Interviewer: What is the target?

Designer: A bacterial methylated-DNA--protein-cysteine methyltransferase, a DNA repair enzyme. The site is a helical surface with neighbouring strands and loops, and the binder is a nanobody.

Interviewer: The target sequence is: MKADITYARMDSPVGPLWVATTEMGICAVGLGIGQPEAFFAWLARHIAPEPPREDAETLALALAQLREYFSRIRRAFDLPLDVRGTAFQKAVWAEVARIPYGTTTTYSKIAQRIGRPGAARAVGAAVGANPLPILIPCHRVIGVGGSLTGYGGGLEVKAALLRLEGTLQRTPPHRGLGDAERHEIDFRA

The starting nanobody is: QVQLVESGGGLVQAGDSLRLSCAASGLTFSDYSMGWFRQAPGREREFVASISGDGSITYGTDSVKGRFAISRDNAKNTMYLQMNSLKPEDTAVYYCAARDDNKRKLKWEYWGQGTQVTVSS

How does it sit?

Designer: Structures and binding changes here are all computed, not measured. Numbering is sequential along each chain, not an antibody scheme. The nanobody's framework residues Phe37, Arg45, Phe47 and Trp111 cover the target's Glu57, Ala60 and Ala64. CDR2 lies along the same helical stretch, and CDR3 reaches the target's strands and the loop around Pro80. Each mutant is compared with the parent, the best design so far.

Interviewer: How does predicted binding shift, if at all, with Leu106→Asn?

Designer: Sharply downward. In the parent, this CDR3 leucine rests against the target's Thr21, Ile26 and Pro80, while the mutant has no reliable pose. A polar amide probably suits that largely greasy patch poorly.

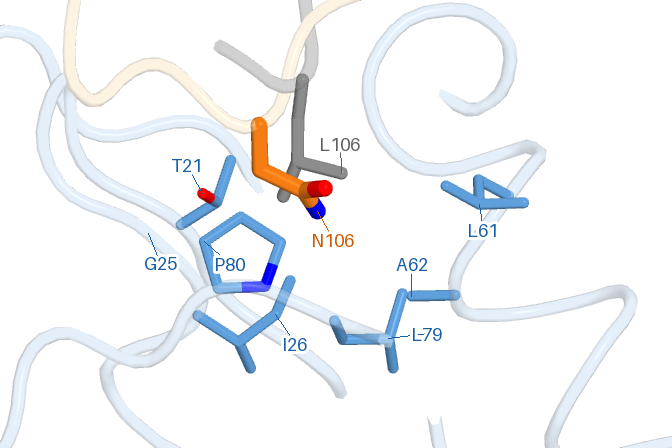
Leu106→Asn, with the old side chain gray, the new one orange and target residues, including Thr21, Ile26 and Pro80, blue. Dashes in these pictures mark polar contacts in a single prediction; a bond that most other predictions lack is treated as absent in the text.

Interviewer: Any binding penalty from Ser50→Tyr?

Designer: Yes, a large predicted penalty. This CDR2 serine only grazes the target's Leu61, and with tyrosine the binder cannot be placed confidently. There may be no room for a ring.

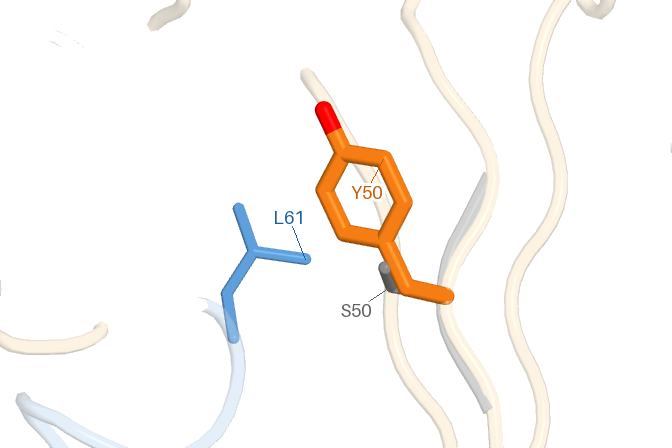
Ser50→Tyr overlaid on the parent's pose, near the target's Leu61.

Interviewer: Is modelled binding worse or better with Arg99→Met?

Designer: Far worse. Arg99, in CDR3, just brushes the target's Leu61, yet methionine leaves no dependable pose. So slight a contact doesn't explain the loss.

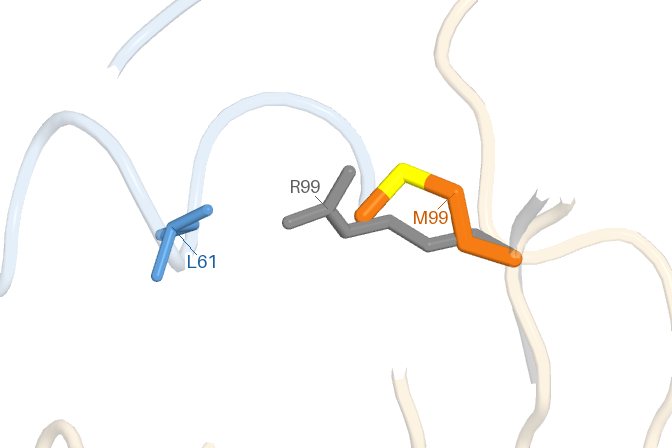
Arg99→Met overlaid on the parent's pose, near the target's Leu61.

Interviewer: Statement: Tyr59→Phe would impair recognition of the target. True?

Designer: True, predicted recognition is badly impaired. This CDR2 tyrosine hydrogen-bonds through its backbone to the target's Glu68, and the mutant has no trustworthy pose. Phenylalanine has the same backbone, so the missing hydroxyl presumably matters in some way that contact doesn't reveal.

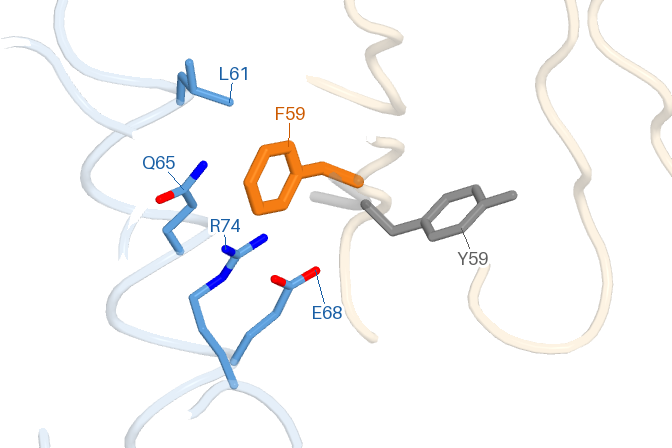
Tyr59→Phe overlaid on the parent's pose, near the target's Gln65, Glu68 and Arg74.

Interviewer: Characterise the effect of Asn102→Ile.

Designer: Favourable: predicted binding improves, and this mutant becomes the parent. Neither residue keeps a steady contact with the target, so any effect is probably indirect, perhaps through the shape of CDR3.

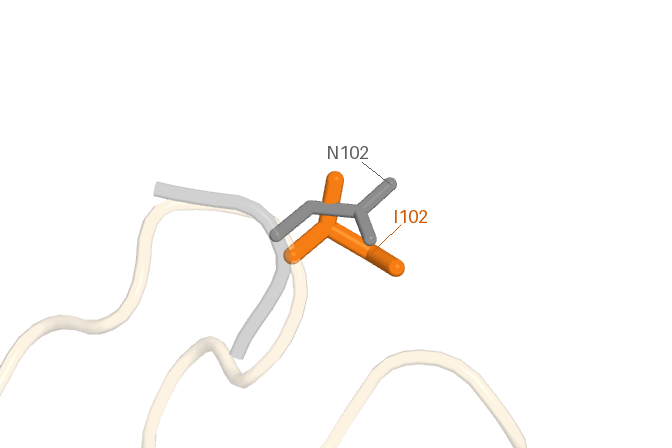
Asn102→Ile, with no target residue close enough to draw.

Interviewer: Which way, if any, does Leu106→Ile shift predicted binding?

Designer: Steeply downward. Isoleucine keeps the target's Thr21 and Pro80 but trades Ile26 for the target's Thr58. The binder's Ser56 and Thr58 gain hydrogen bonds to the target's Asp78 and Gln65 respectively, while its Trp108 loses one to the target's Glu57 backbone. Branching nearer the backbone may unsettle the fit, so greasiness alone seems insufficient.

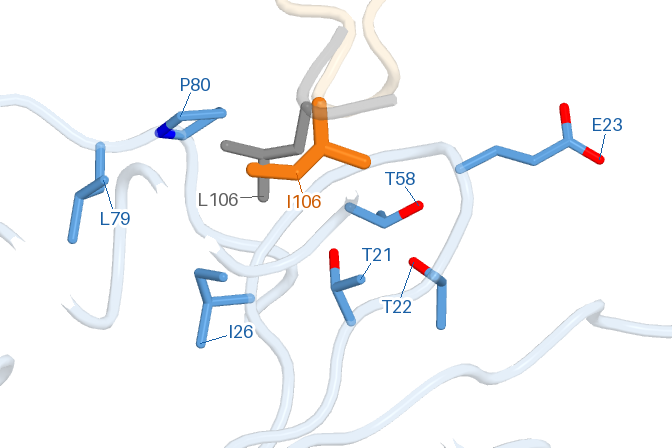
Leu106→Ile among the target's Thr21, Ile26, Thr58 and Pro80.

Interviewer: Does Arg104→Met carry a binding penalty?

Designer: Yes, a heavy one in the prediction. Both side chains lie against the target's Pro80, so that contact doesn't account for it. This CDR3 position is near the target's acidic Asp78, and the positive charge may be what is missed.

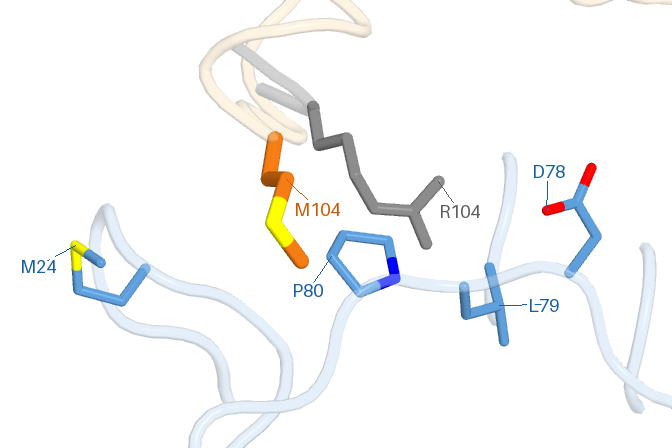
Arg104→Met beside the target's Asp78, Leu79 and Pro80.

Interviewer: Is binding expected to be worse or better with Thr58→Ile in the binder?

Designer: Better, and the change is carried forward. The CDR2 threonine touches the target's Leu61 and Ala64, whereas isoleucine touches Ala64, Gln65 and Glu68. The binder's Arg99 and Trp108 now also press on the target's Leu61. A nonpolar side chain plausibly suits this helix face better than one bearing a hydroxyl.

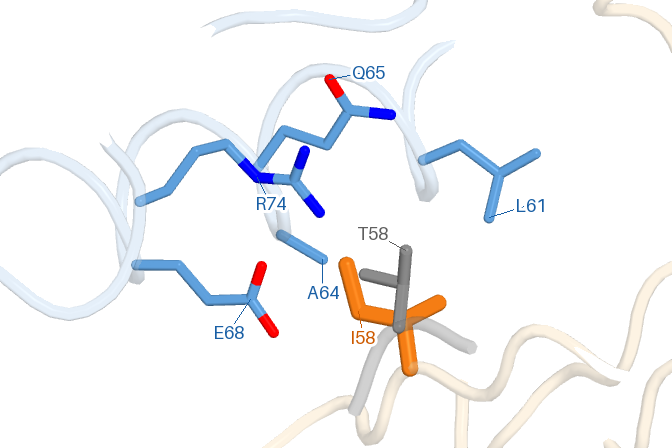
The binder's Thr58→Ile beside the target's Leu61, Ala64, Gln65 and Glu68.

Interviewer: Statement: Glu109→Ala would impair recognition. True?

Designer: Not true; predicted recognition stays about level, and the parent is kept. This CDR3 position has no lasting target contact with either residue. The binder's Leu106 slips off the target's Thr21, apparently at little cost.

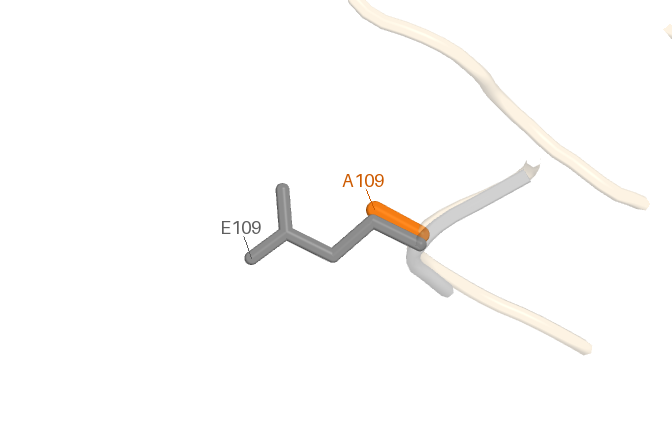
Glu109→Ala, with no target residue near enough to show.

Interviewer: How would you characterise Arg99→Tyr?

Designer: Unfavourable: modelled binding suffers. Arginine lies against the target's Leu61, but tyrosine meets the target's Arg75, with the binder in a different pose. The ring may not fit the original arrangement.

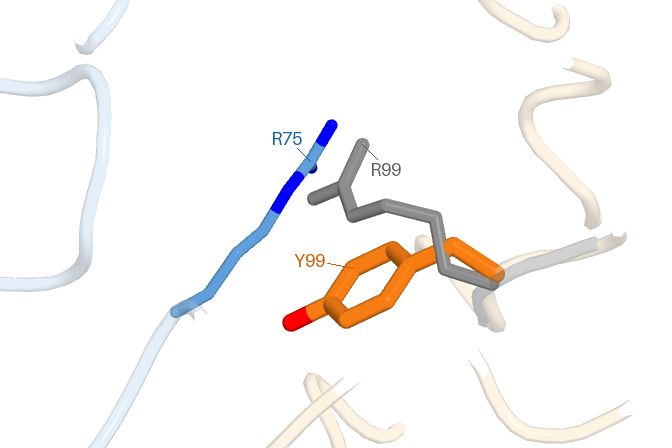
Arg99→Tyr near the target's Arg75, with the parent overlaid on the mutant's pose.

Interviewer: Does predicted binding shift with Ser33→Ala?

Designer: It shifts upward, making this the new parent. Neither side chain at this CDR1 position steadily touches the target. However, contact with the target's Leu61 passes from the binder's Arg99 and Trp108 to its Ile58 and Leu106. Dropping the hydroxyl may let the loops settle differently.

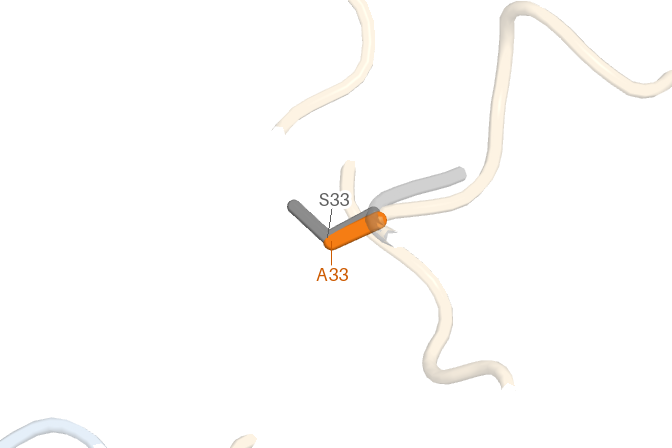
Ser33→Ala, with no target residue within drawing range.

Interviewer: Any binding penalty from Leu106→Phe?

Designer: Yes, a severe one is predicted. Leucine now touches the target's Thr21, Ile26, Leu61 and Pro80. Phenylalanine keeps Ile26 and Pro80 and adds Leu79, but loses Thr21 and Leu61. With asparagine and isoleucine also faring poorly, the pocket seems to select leucine's shape as well as its nonpolar character.

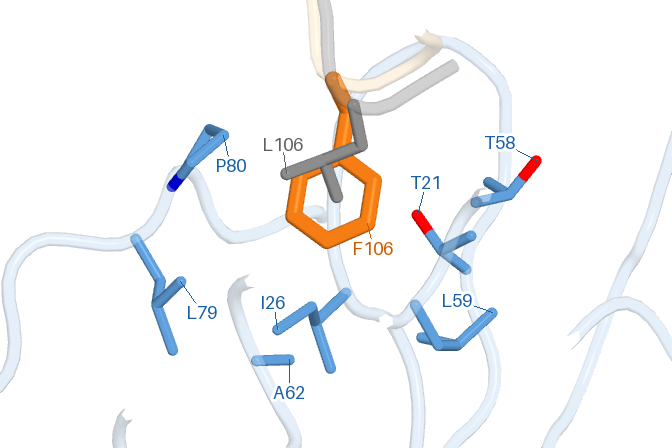
Leu106→Phe among the target's Thr21, Ile26, Leu79 and Pro80.

Interviewer: Is computed binding worse or better with Ile58→Val?

Designer: Neither; it is about unchanged, so isoleucine stays. Valine keeps the target's Leu61 and Ala64 but no longer reaches Gln65 or Glu68, which suggests those outer contacts add little.

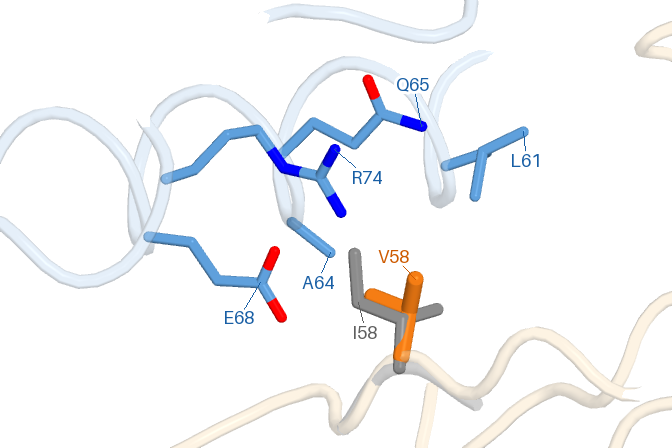
Ile58→Val beside the target's Leu61, Ala64, Gln65 and Glu68.

Interviewer: Statement: Trp108→Lys would impair recognition. True?

Designer: True, and greatly so in the prediction. This CDR3 tryptophan hydrogen-bonds to the backbone of the target's Glu57, while lysine yields no convincing pose. Lysine can donate hydrogen bonds too, but probably cannot replace a rigid ring that fills space and holds its donor in place.

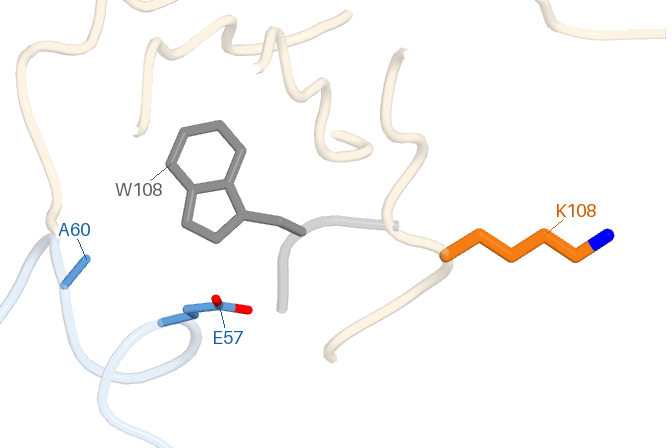
Trp108→Lys overlaid on the parent's pose, near the target's Glu57 and Ala60.

Interviewer: Characterise the effect of Ile58→Thr.

Designer: Unfavourable: predicted binding weakens. Threonine gives up the target's Gln65 and Glu68 and keeps Leu61 and Ala64, just as valine does. The two are similar in size and valine holds level, so the likely cost is a hydroxyl against nonpolar surface.

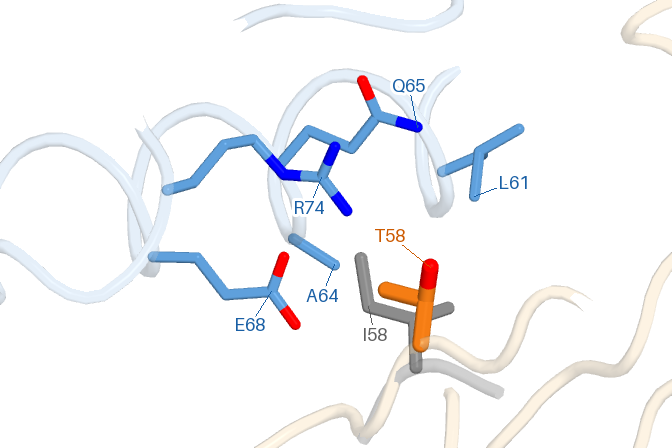
Ile58→Thr beside the target's Leu61, Ala64, Gln65 and Glu68.

Interviewer: How does predicted binding shift, if at all, with Arg99→Glu?

Designer: Far downward. Arginine only skims the target's Leu61 in this parent, and glutamate leaves the pose uncertain. Reversing the charge near an acidic surface could hurt, but uncharged methionine and tyrosine also lose ground. Arginine itself seems to matter, perhaps by supporting CDR3.

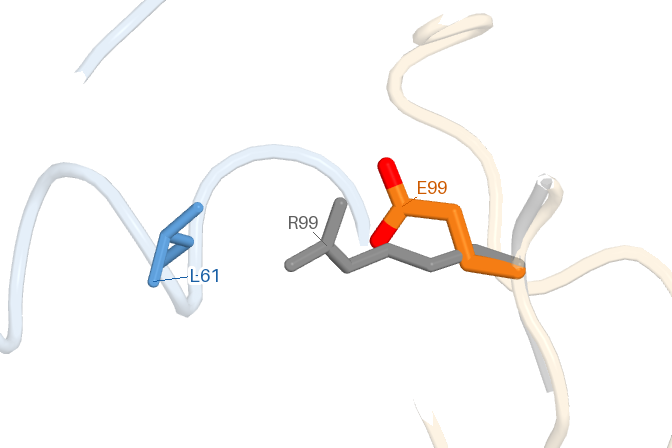
Arg99→Glu overlaid on the parent's pose, near the target's Leu61.

Interviewer: Is there a binding penalty from Arg104→Ser?

Designer: Yes, a large predicted one. In this parent, arginine forms a salt bridge with the target's Asp78 and leans on Pro80. Serine keeps only the Pro80 contact. As with methionine, touching the proline seems unable to make up for the lost charge.

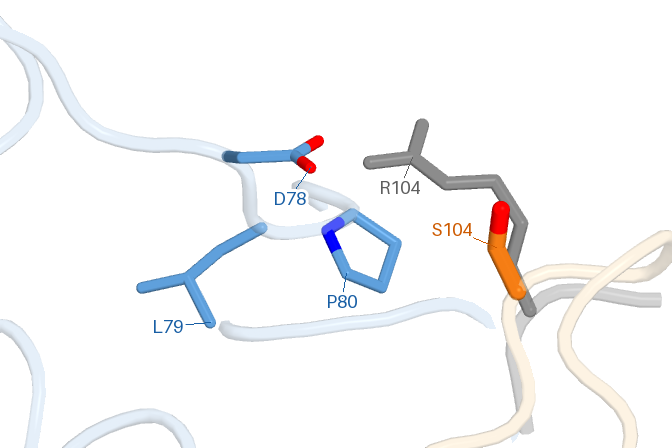
Arg104→Ser beside the target's Asp78, Leu79 and Pro80.

Interviewer: Which design is best overall?

Designer: The one carrying Ser33→Ala + Thr58→Ile + Asn102→Ile. It is predicted to bind far better than the starting nanobody, with a confidently modelled interface.

Its sequence is: QVQLVESGGGLVQAGDSLRLSCAASGLTFSDYAMGWFRQAPGREREFVASISGDGSIIYGTDSVKGRFAISRDNAKNTMYLQMNSLKPEDTAVYYCAARDDIKRKLKWEYWGQGTQVTVSS

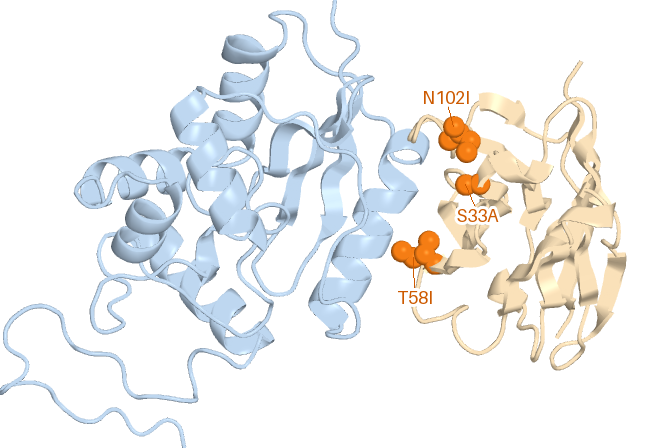
The whole final complex, with the target pale blue, the binder pale orange and side chains that differ from the start as orange spheres.

Interviewer: What does this target want from a binder?

Designer: The predictions favour a closely fitted nonpolar centre with charge pairs around it. That means leucine at binder position 106, against the target's Thr21, Ile26, Leu61 and Pro80, and isoleucine or valine at 58, over the target's Leu61 and Ala64. They also favour the binder's Arg104 pairing with the target's Asp78, and its Trp108 bonding to the target's Glu57 backbone.

The binder's Phe37, Phe47 and Trp111 supply aromatic packing, its Gly60 backbone bonds to the target's Arg67, and its Arg45 and Lys105 pair with the target's Glu57 and Glu23 respectively. No mutant probes those positions, or the like-charge approach of the binder's Lys107 to the target's Arg53.

Away from direct contact, the predictions prefer Ala33 and Ile102 in the binder. They disfavour a bulky ring at 50, a hydroxyl at 58, a polar or reshaped side chain at 106, and loss of the charge at 104 or the ring at 108. They also favour keeping the binder's Tyr59 and Arg99, which matter more than their contacts suggest.